Side-chain substitutions in a minibinder against a bacterial four-helix bundle

The target is a bacterial four-helix bundle protein. Its binding site combines a short strand at the amino terminus, the helical segment that follows, and a face of the carboxy-terminal helix where nonpolar side chains lie among lysines and arginine.

The target sequence is: MKINKLEDIEAWQRARKLVQEIYRITARDGFSKDFGLRDQIRRAAVSIMSSIAEGFGRRSNREFANFLNYSHGSTAEVQSHFYVALDQSYIEKKTFNSLYKQCDEISRMVLSLSKYLRKK

The starting design, a minibinder of 66 residues, is: MEIDEPDFVRFFFDEAVEVLKENGKEITVETLVNQFLELTGGGIFKKEYDERLLEKFREYAKKELQ

In silico complex, binder last:
């Protein structure tokens, strides 16, 4: 089967939804006034999407795999930022657990695809 | 990008078997399918493609365990 559209990469769609949620929660209350954390988490989240997109645009499986690994790194950075947001009471525990799980799912998708692409 | 479906299925079948053995779990069609879904985060591509790959994975697992 041929995958010709970035939009057909589920990890990118999941990252897109995660970015939408991060922009929503970082625009609220005290979180919106913590410019440092807000800007860092937004940038890391967007990097998940942009790394997948850049890797998909490459001509080799090896290069795509490398960008997928980079996207995993950005996902882990977002998870680290969620701990800071939780400790500052910017997000509730229920919200933290949901967002953290979404990051875990994205990480599994990108790492599994990366491993498959490197084997080929 | 192009996905060779038989090769994709074989790759993840081998990965699923390896994880199940490492964890001391029974190897059945059901445990292999569950492990495949865990490894792929519920699906790597859009739903239609993932459903097709899952169906092929299940049929491959049935054949390999006969």
């Amino acid at each position: 089967m041929k995958i010709n559209k970035l939009e057909d990469i589920e990890a990118w769609q999941r990252a897109r939804k995660l970015v939408q949620e991060i922009y929503r929660i970082t625009a609220r209350d005290g979180f919106s006034k913590d410019f440092g954390l807000r800007d860092q988490i937004r940038r890391a989240a967007v990097s998940i999407m942009s790394s997948i997109a850049e890797g998909f645009g490459r001509r080799s499986n090896r290069e795509f795999a490398n960008f997928l690994n980079y996207s995993h790194g950005s996902t882990a950075e977002v998870q680290s930022h969620f701990y800071v947001a939780l400790d500052q009471s910017y997000i509730e525990k229920k919200t933290f657990n949901s967002l953290y799980k979404q990051c875990d799912e994205i990480s599994r998708m990108v790492l599994s695809l990366s491993k498959y692409l490197r084997k080929k | 990008m192009e996905i060779d479906e038989p090769d994709f299925v074989r790759f993840f079948f081998d990965e699923a078997v390896e994880v199940l053995k490492e964890n001391g779990k029974e190897i059945t069609v059901e445990t292999l399918v569950n492990q495949f879904l865990e490894l792929t985060g519920g699906g790597i591509f859009k739903k239609e493609y993932d459903e097709r790959l899952l169906e092929k994975f299940r049929e491959y697992a049935k054949k390999e365990l006969q």

Every structure and every effect on binding described here is computed from a predicted complex, not measured.

In the starting complex, the binder's opening strand pairs with the target's, with Met1 of each chain forming a backbone hydrogen bond to Ile3 of the other. The binder's first helix sets Phe8, Phe11 and Phe12 around target Tyr116, and its second helix hydrogen bonds to target Arg108 and Ser112. In the following loop, binder Ile44 and Lys46 pair through the backbone with target Glu10 and Asp8.

The first step is F12M, in the binder's first helix, and with it predicted binding holds steady. Binder Phe12 rests against target Ser112 and Tyr116, whereas methionine finds no lasting partner. Binder Ile3 and Asp7 take up contacts with Tyr116, which may offset the missing ring. The starting design is retained.

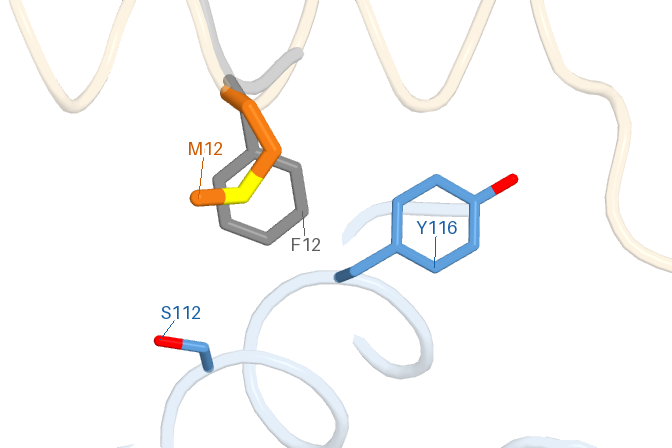
The F12M substitution is shown near target Ser112 and Tyr116, with the old side chain in gray, the new one in orange and target residues in blue. The close-ups each come from a single predicted structure, whose polar contacts are dashed; the text goes by what most predictions agree on, which may be fewer bonds.

Given I3Y in its strand and E15Q in its first helix, the binder is predicted to bind the target far less readily. Tyrosine keeps the backbone bond to target Met1 and extends to target Ile3 and Tyr116, but glutamine gives up the salt bridge between binder Glu15 and target Lys115. Either the lost charge or the added bulk could be responsible, and neither substitution is kept.

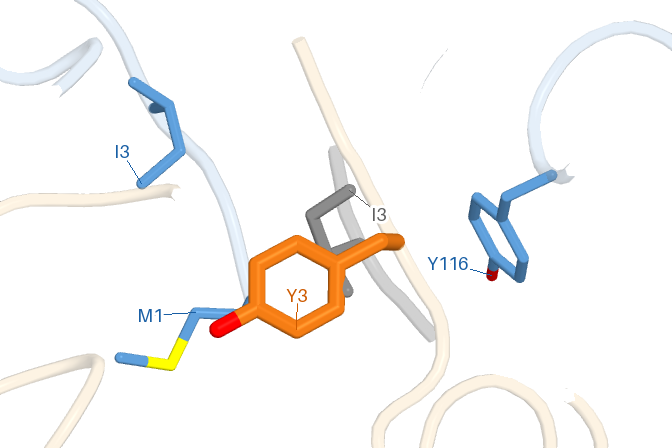
The I3Y substitution is shown with target Met1, Ile3 and Tyr116.

The variant carrying D7F and T40L is about level with the best design so far in predicted binding. Binder Asp7, in the first helix, only grazes the target, while phenylalanine lies against target Tyr116, Lys119 and Lys120. In the second helix, Leu40 remains as peripheral to target Met109 as threonine is. The extra contact brings no evident benefit, and the pair is set aside.

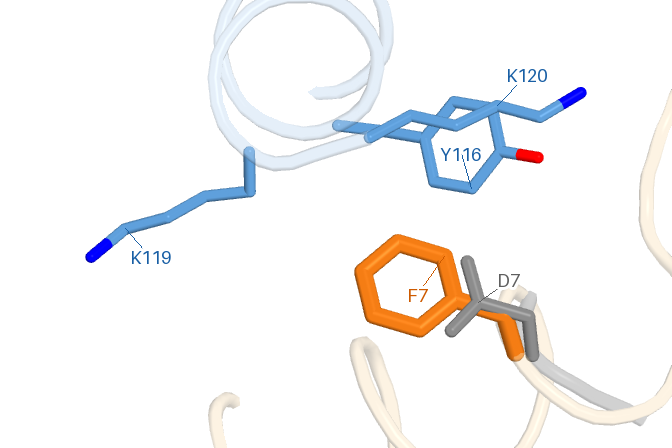
The D7F substitution is shown with target Tyr116, Lys119 and Lys120.

With E5W in the first helix and K46R in the loop, predicted binding weakens. Binder Glu5 lies along target Met1 and hydrogen bonds to its backbone, and tryptophan does neither. Arginine preserves the loop's backbone bond to target Asp8 and adds a salt bridge to it. The loss at position 5 seems the likelier cause, although this step cannot separate the two, and both are dropped.

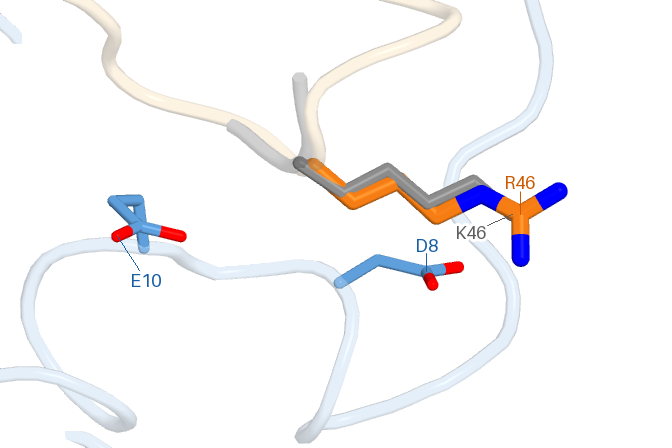
The K46R substitution is shown with target Asp8 and Glu10.

Carrying E5D alone, the binder is expected to bind the target less readily. Aspartate has the same charge as glutamate but is one methylene shorter, and it loses the hydrogen bond and scarcely reaches target Met1. Negative charge by itself therefore appears insufficient here, and binder Glu5 stays.

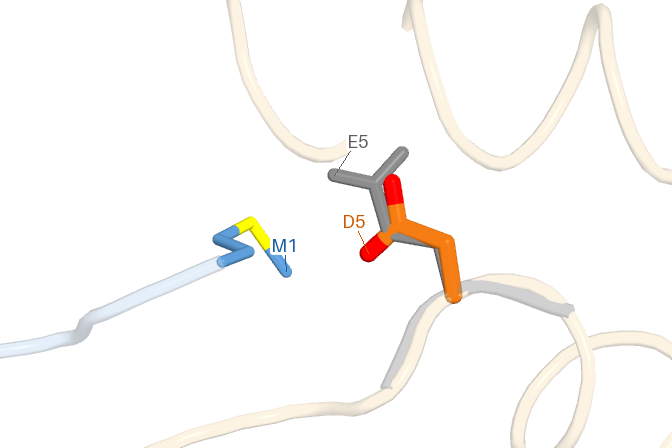
The E5D substitution is shown with target Met1.

The I3L and L39E variant differs little from the best design so far in modelled binding. Binder Leu3 maintains the strand pairing with target Met1 and also touches target Tyr116. At position 39, in the second helix, the hydrogen bond to target Ser112 comes from the backbone, which may explain why so different a side chain is tolerated. The starting design still stands.

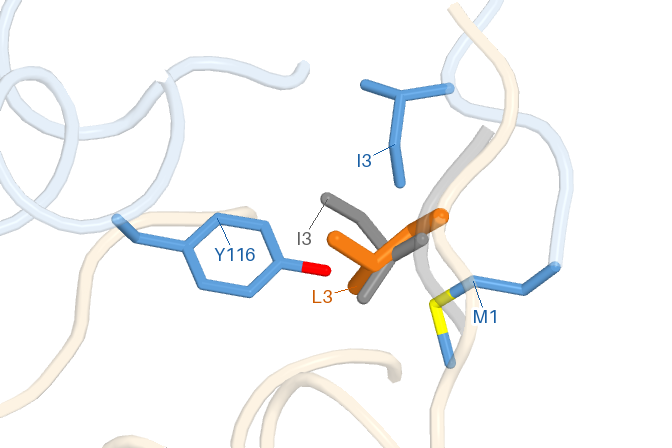
The I3L substitution is shown with target Met1, Ile3 and Tyr116.

With G41A, in the loop after the second helix, predicted binding improves. Binder Gly41 has only glancing contact with target Arg14 and Met109, whereas alanine settles against target Glu105, Arg108 and Met109. Its methyl group probably fills a small hollow formed by the methionine and the aliphatic stems of the charged residues, and it may also stiffen the loop. This variant becomes the best design so far.

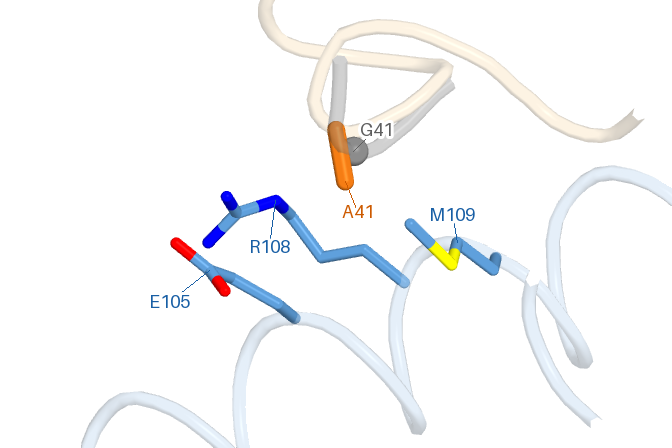
The G41A substitution is shown with target Glu105, Arg108 and Met109.

When E5L is added to that design, the binder is predicted to bind the target far less readily. Binder Glu5 lies against target Met1 beforehand, but the leucine variant cannot be placed reliably on the target, so its contacts are unknown. A nonpolar side chain seems a poor replacement even beside a methionine, and it is not adopted.

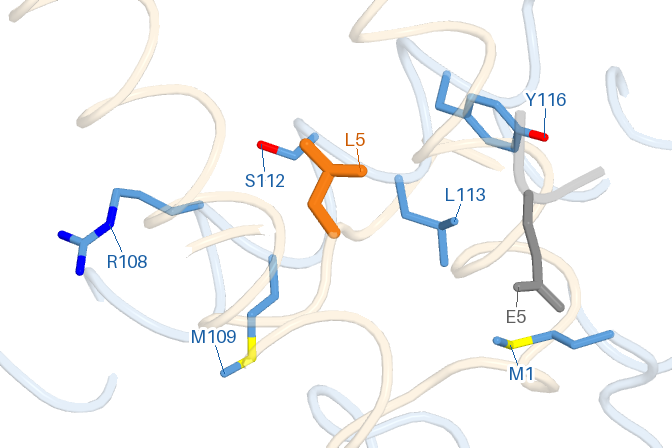
The E5L variant is laid onto the earlier design's pose, with target Met1, Arg108, Met109, Ser112, Leu113 and Tyr116.

The I3P variant is predicted to be a much weaker binder than the best design so far. Binder Ile3 forms a backbone hydrogen bond with target Met1, while proline loses that bond and merely touches target Ile3. Because proline has no amide hydrogen and constrains the backbone, disrupted strand pairing is the probable explanation. Isoleucine is retained.

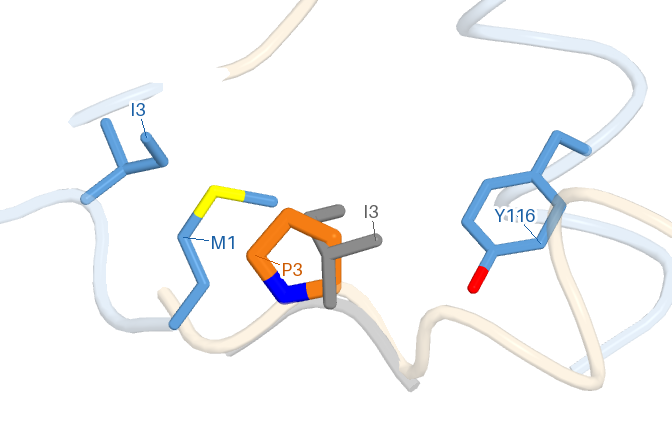
The I3P substitution is shown with target Met1, Ile3 and Tyr116.

With E38Y in the second helix and Y49D in the third, computed binding improves. Binder Tyr38 keeps the backbone hydrogen bond to target Arg108 and now also rests against that residue, as aromatic rings often do with arginine. Binder Tyr49 touches target Met1, Ile3 and Asp8, whereas aspartate reaches only Met1, which binder Phe45 now contacts too. Neither substitution can be credited alone, and both are carried forward with G41A.

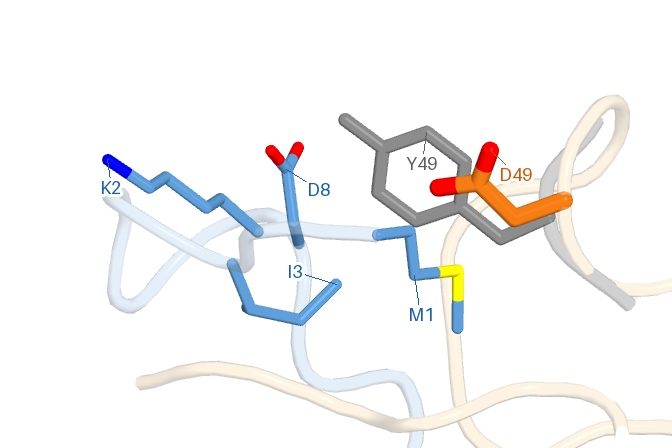
The Y49D substitution is shown with target Met1, Lys2, Ile3 and Asp8.

Given D7S, the binder is expected to bind the target much as before. The salt bridge from binder Asp7 to target Lys120 gives way to a hydrogen bond from serine to target Tyr116. One polar interaction seems to stand in for the other, and the design keeps its aspartate.

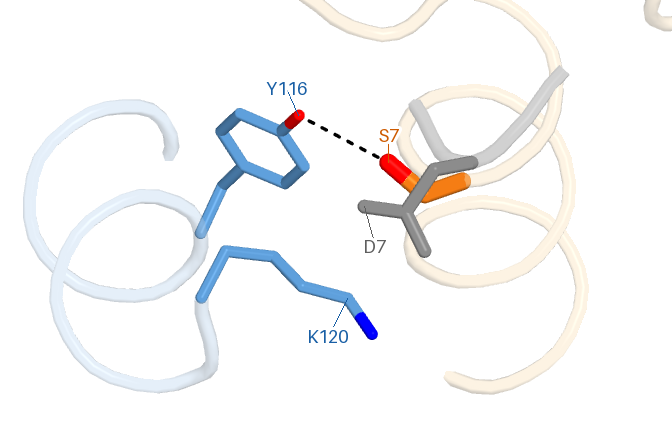
The D7S substitution is shown with target Tyr116 and Lys120.

The E2K and F11L variant is comparable to the best design so far in predicted binding. In the strand, binder Glu2 lies against target Lys2, which the new lysine only brushes. Binder Leu11 keeps the phenylalanine's contacts with target Lys115 and Tyr116 but not Lys119. Neither the acid nor the ring appears essential, though the pair offers no gain and is not kept.

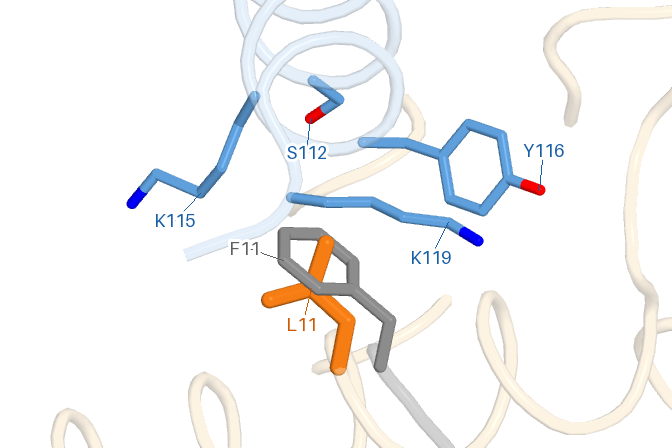
The F11L substitution is shown with target Ser112, Lys115, Tyr116 and Lys119.

With F13Y, modelled binding is essentially unchanged. Position 13 belongs to the binder's first helix, but neither ring makes sustained contact with the target, so the added hydroxyl presumably has nothing to act on at the interface. Phenylalanine remains.

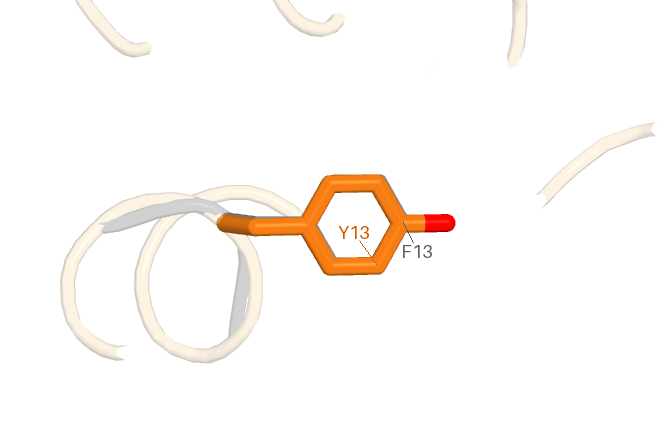
The F13Y substitution is shown, with no target residue near enough to be drawn.

Carrying Y38E and A41G, which restore the starting residues at those positions, the binder is predicted to bind the target less readily. Binder Glu38 hardly meets target Arg108. Binder Gly41 keeps the backbone hydrogen bond that alanine by now makes to target Arg14, but loses contact with target Glu105 and Met109. This suggests that side-chain packing in this region matters, without showing each position's share. Tyr38 and Ala41 stay in the binder.

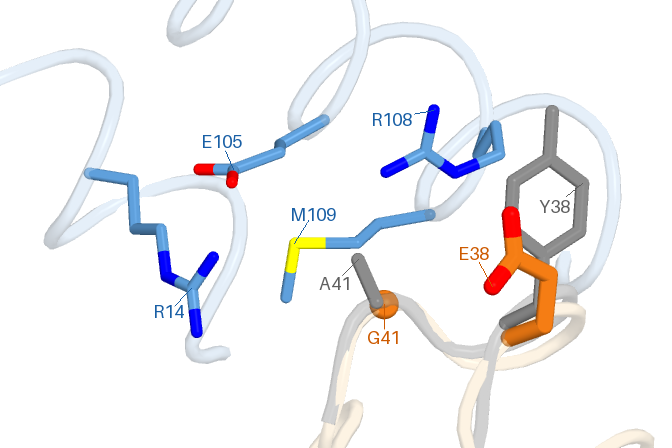
The A41G and Y38E substitutions are shown with target Arg14, Glu105, Arg108 and Met109.

The D4I and E5W variant is computed to be a far weaker binder than the best design so far. Binder position 4, between the strand and the first helix, only skims target Tyr116 with either residue, and Trp5 here touches target Met1 as glutamate does. These contacts do not explain so large a loss, although it agrees with the other replacements of binder Glu5. Both substitutions are discarded.

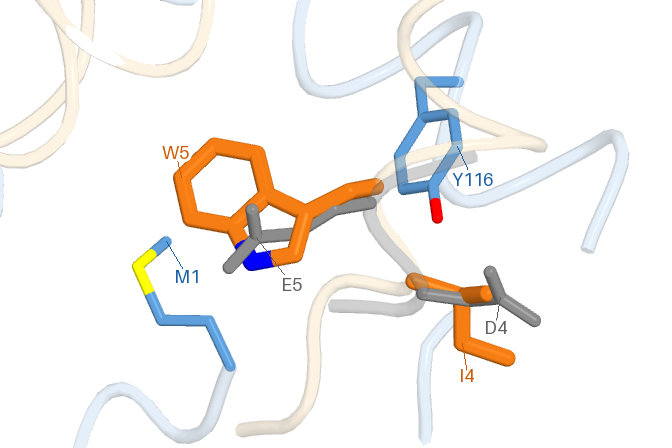
The E5W and D4I substitutions are shown with target Met1 and Tyr116.

With A41F, predicted binding weakens sharply. The ring contacts target Arg14 and Arg108 as well as the alanine's partners, Glu105 and Met109, but the backbone bond to Arg14 disappears. That bond is also lost without penalty in the E2K and F11L variant, so excess bulk is the more plausible cause. The space seems to suit something larger than glycine and much smaller than phenylalanine, and alanine is retained.

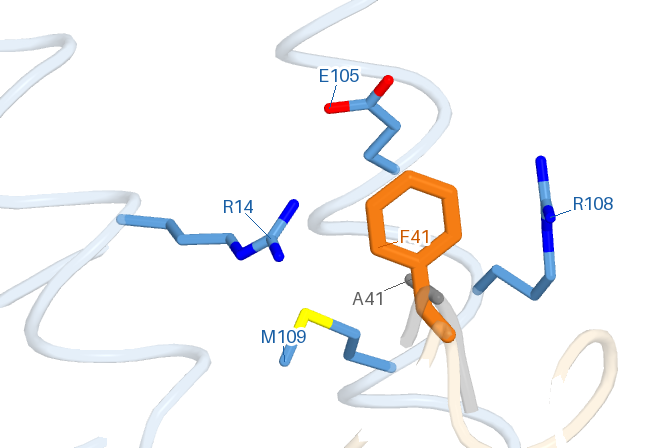
The A41F substitution is shown with target Arg14, Glu105, Arg108 and Met109.

Given F12M and D50N, the binder is now predicted to bind the target more readily. Binder Met12 gives up the ring's contact with target Tyr116 and only grazes target Ser112, while binder Ile3 and Asp7 engage Tyr116 and binder Met1 regains target Phe56. Position 50, in the third helix, has no stable target contact before or after. F12M alone causes a similar rearrangement around Tyr116 in the starting design without benefit, so the contacts leave the gain unexplained. Both substitutions are adopted.

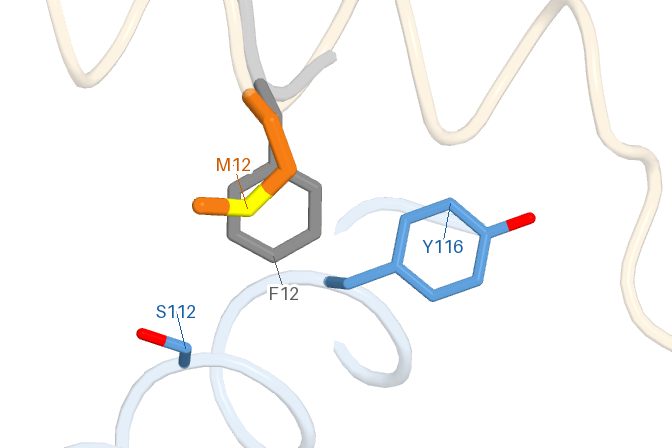
The F12M substitution is shown with target Ser112 and Tyr116.

The L39F and F45V variant is predicted to be a much weaker binder than the best design so far. In the loop, binder Phe45 spans target Met1, Ile3 and Leu113, and valine reaches none of them. Binder Phe39 loses the leucine's backbone bond to target Ser112. Binder Gly43 forms new backbone bonds to target Glu10 and Ala11 as binder Ala41 releases target Arg14 and Glu105, suggesting that the loop has shifted. Either substitution could drive the loss, and neither is kept.

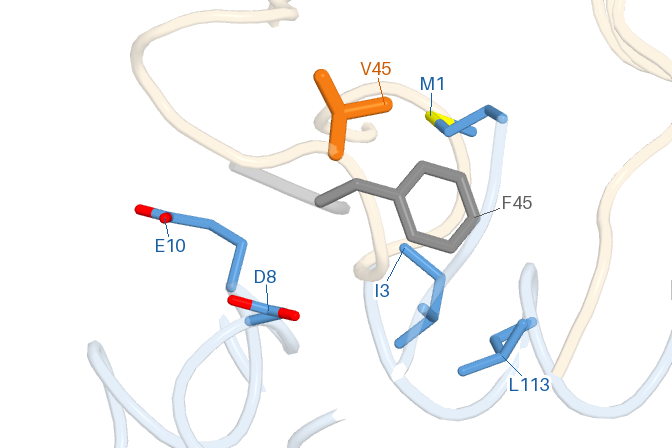
The F45V substitution is shown with target Met1, Ile3, Asp8, Glu10 and Leu113.

The best design overall carries F12M, E38Y, G41A, Y49D and D50N. It is predicted to bind far better than the starting design, and its interface is modelled with confidence.

Its sequence is: MEIDEPDFVRFMFDEAVEVLKENGKEITVETLVNQFLYLTAGGIFKKEDNERLLEKFREYAKKELQ

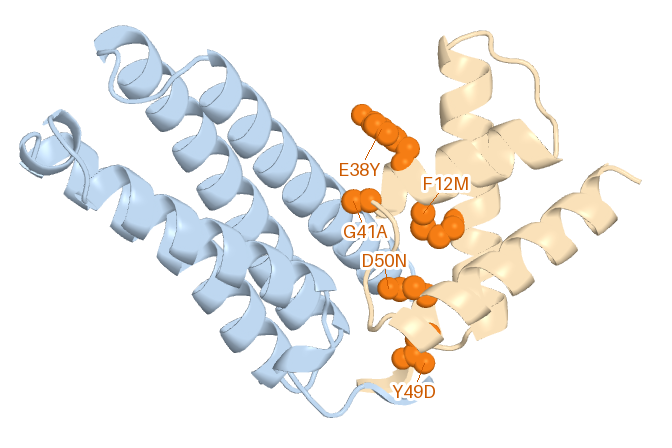
The whole final complex is shown with the target in pale blue, the binder in pale orange and the side chains that differ from the start as orange spheres.

Taken together, the predictions favor a binder that pairs with the target's amino-terminal strand through positions 1 and 3, with an aliphatic residue such as isoleucine or leucine at 3. They favor glutamate at position 5, beside target Met1, perhaps because both length and charge are needed. They also favor alanine at 41, against target Glu105 and Met109. Tyrosine at 38 beside target Arg108, a large nonpolar ring at 45 and an acid at 15 opposite target Lys115 all belong to the better designs, although the evidence for each comes from paired substitutions. The best design also preserves backbone hydrogen bonds from positions 39, 44 and 46, and keeps nonpolar side chains around target Tyr116.

Binder positions 2, 7, 11, 12 and 13 tolerate the alternatives tried. The predictions disfavor proline in the strand, aspartate, leucine or tryptophan at 5, a bulky ring at 41, and the pairings of I3Y with E15Q and L39F with F45V. On this target, added contact does not reliably improve predicted binding, and the favored side chains appear to be those that fit the available space while leaving the backbone pairing intact.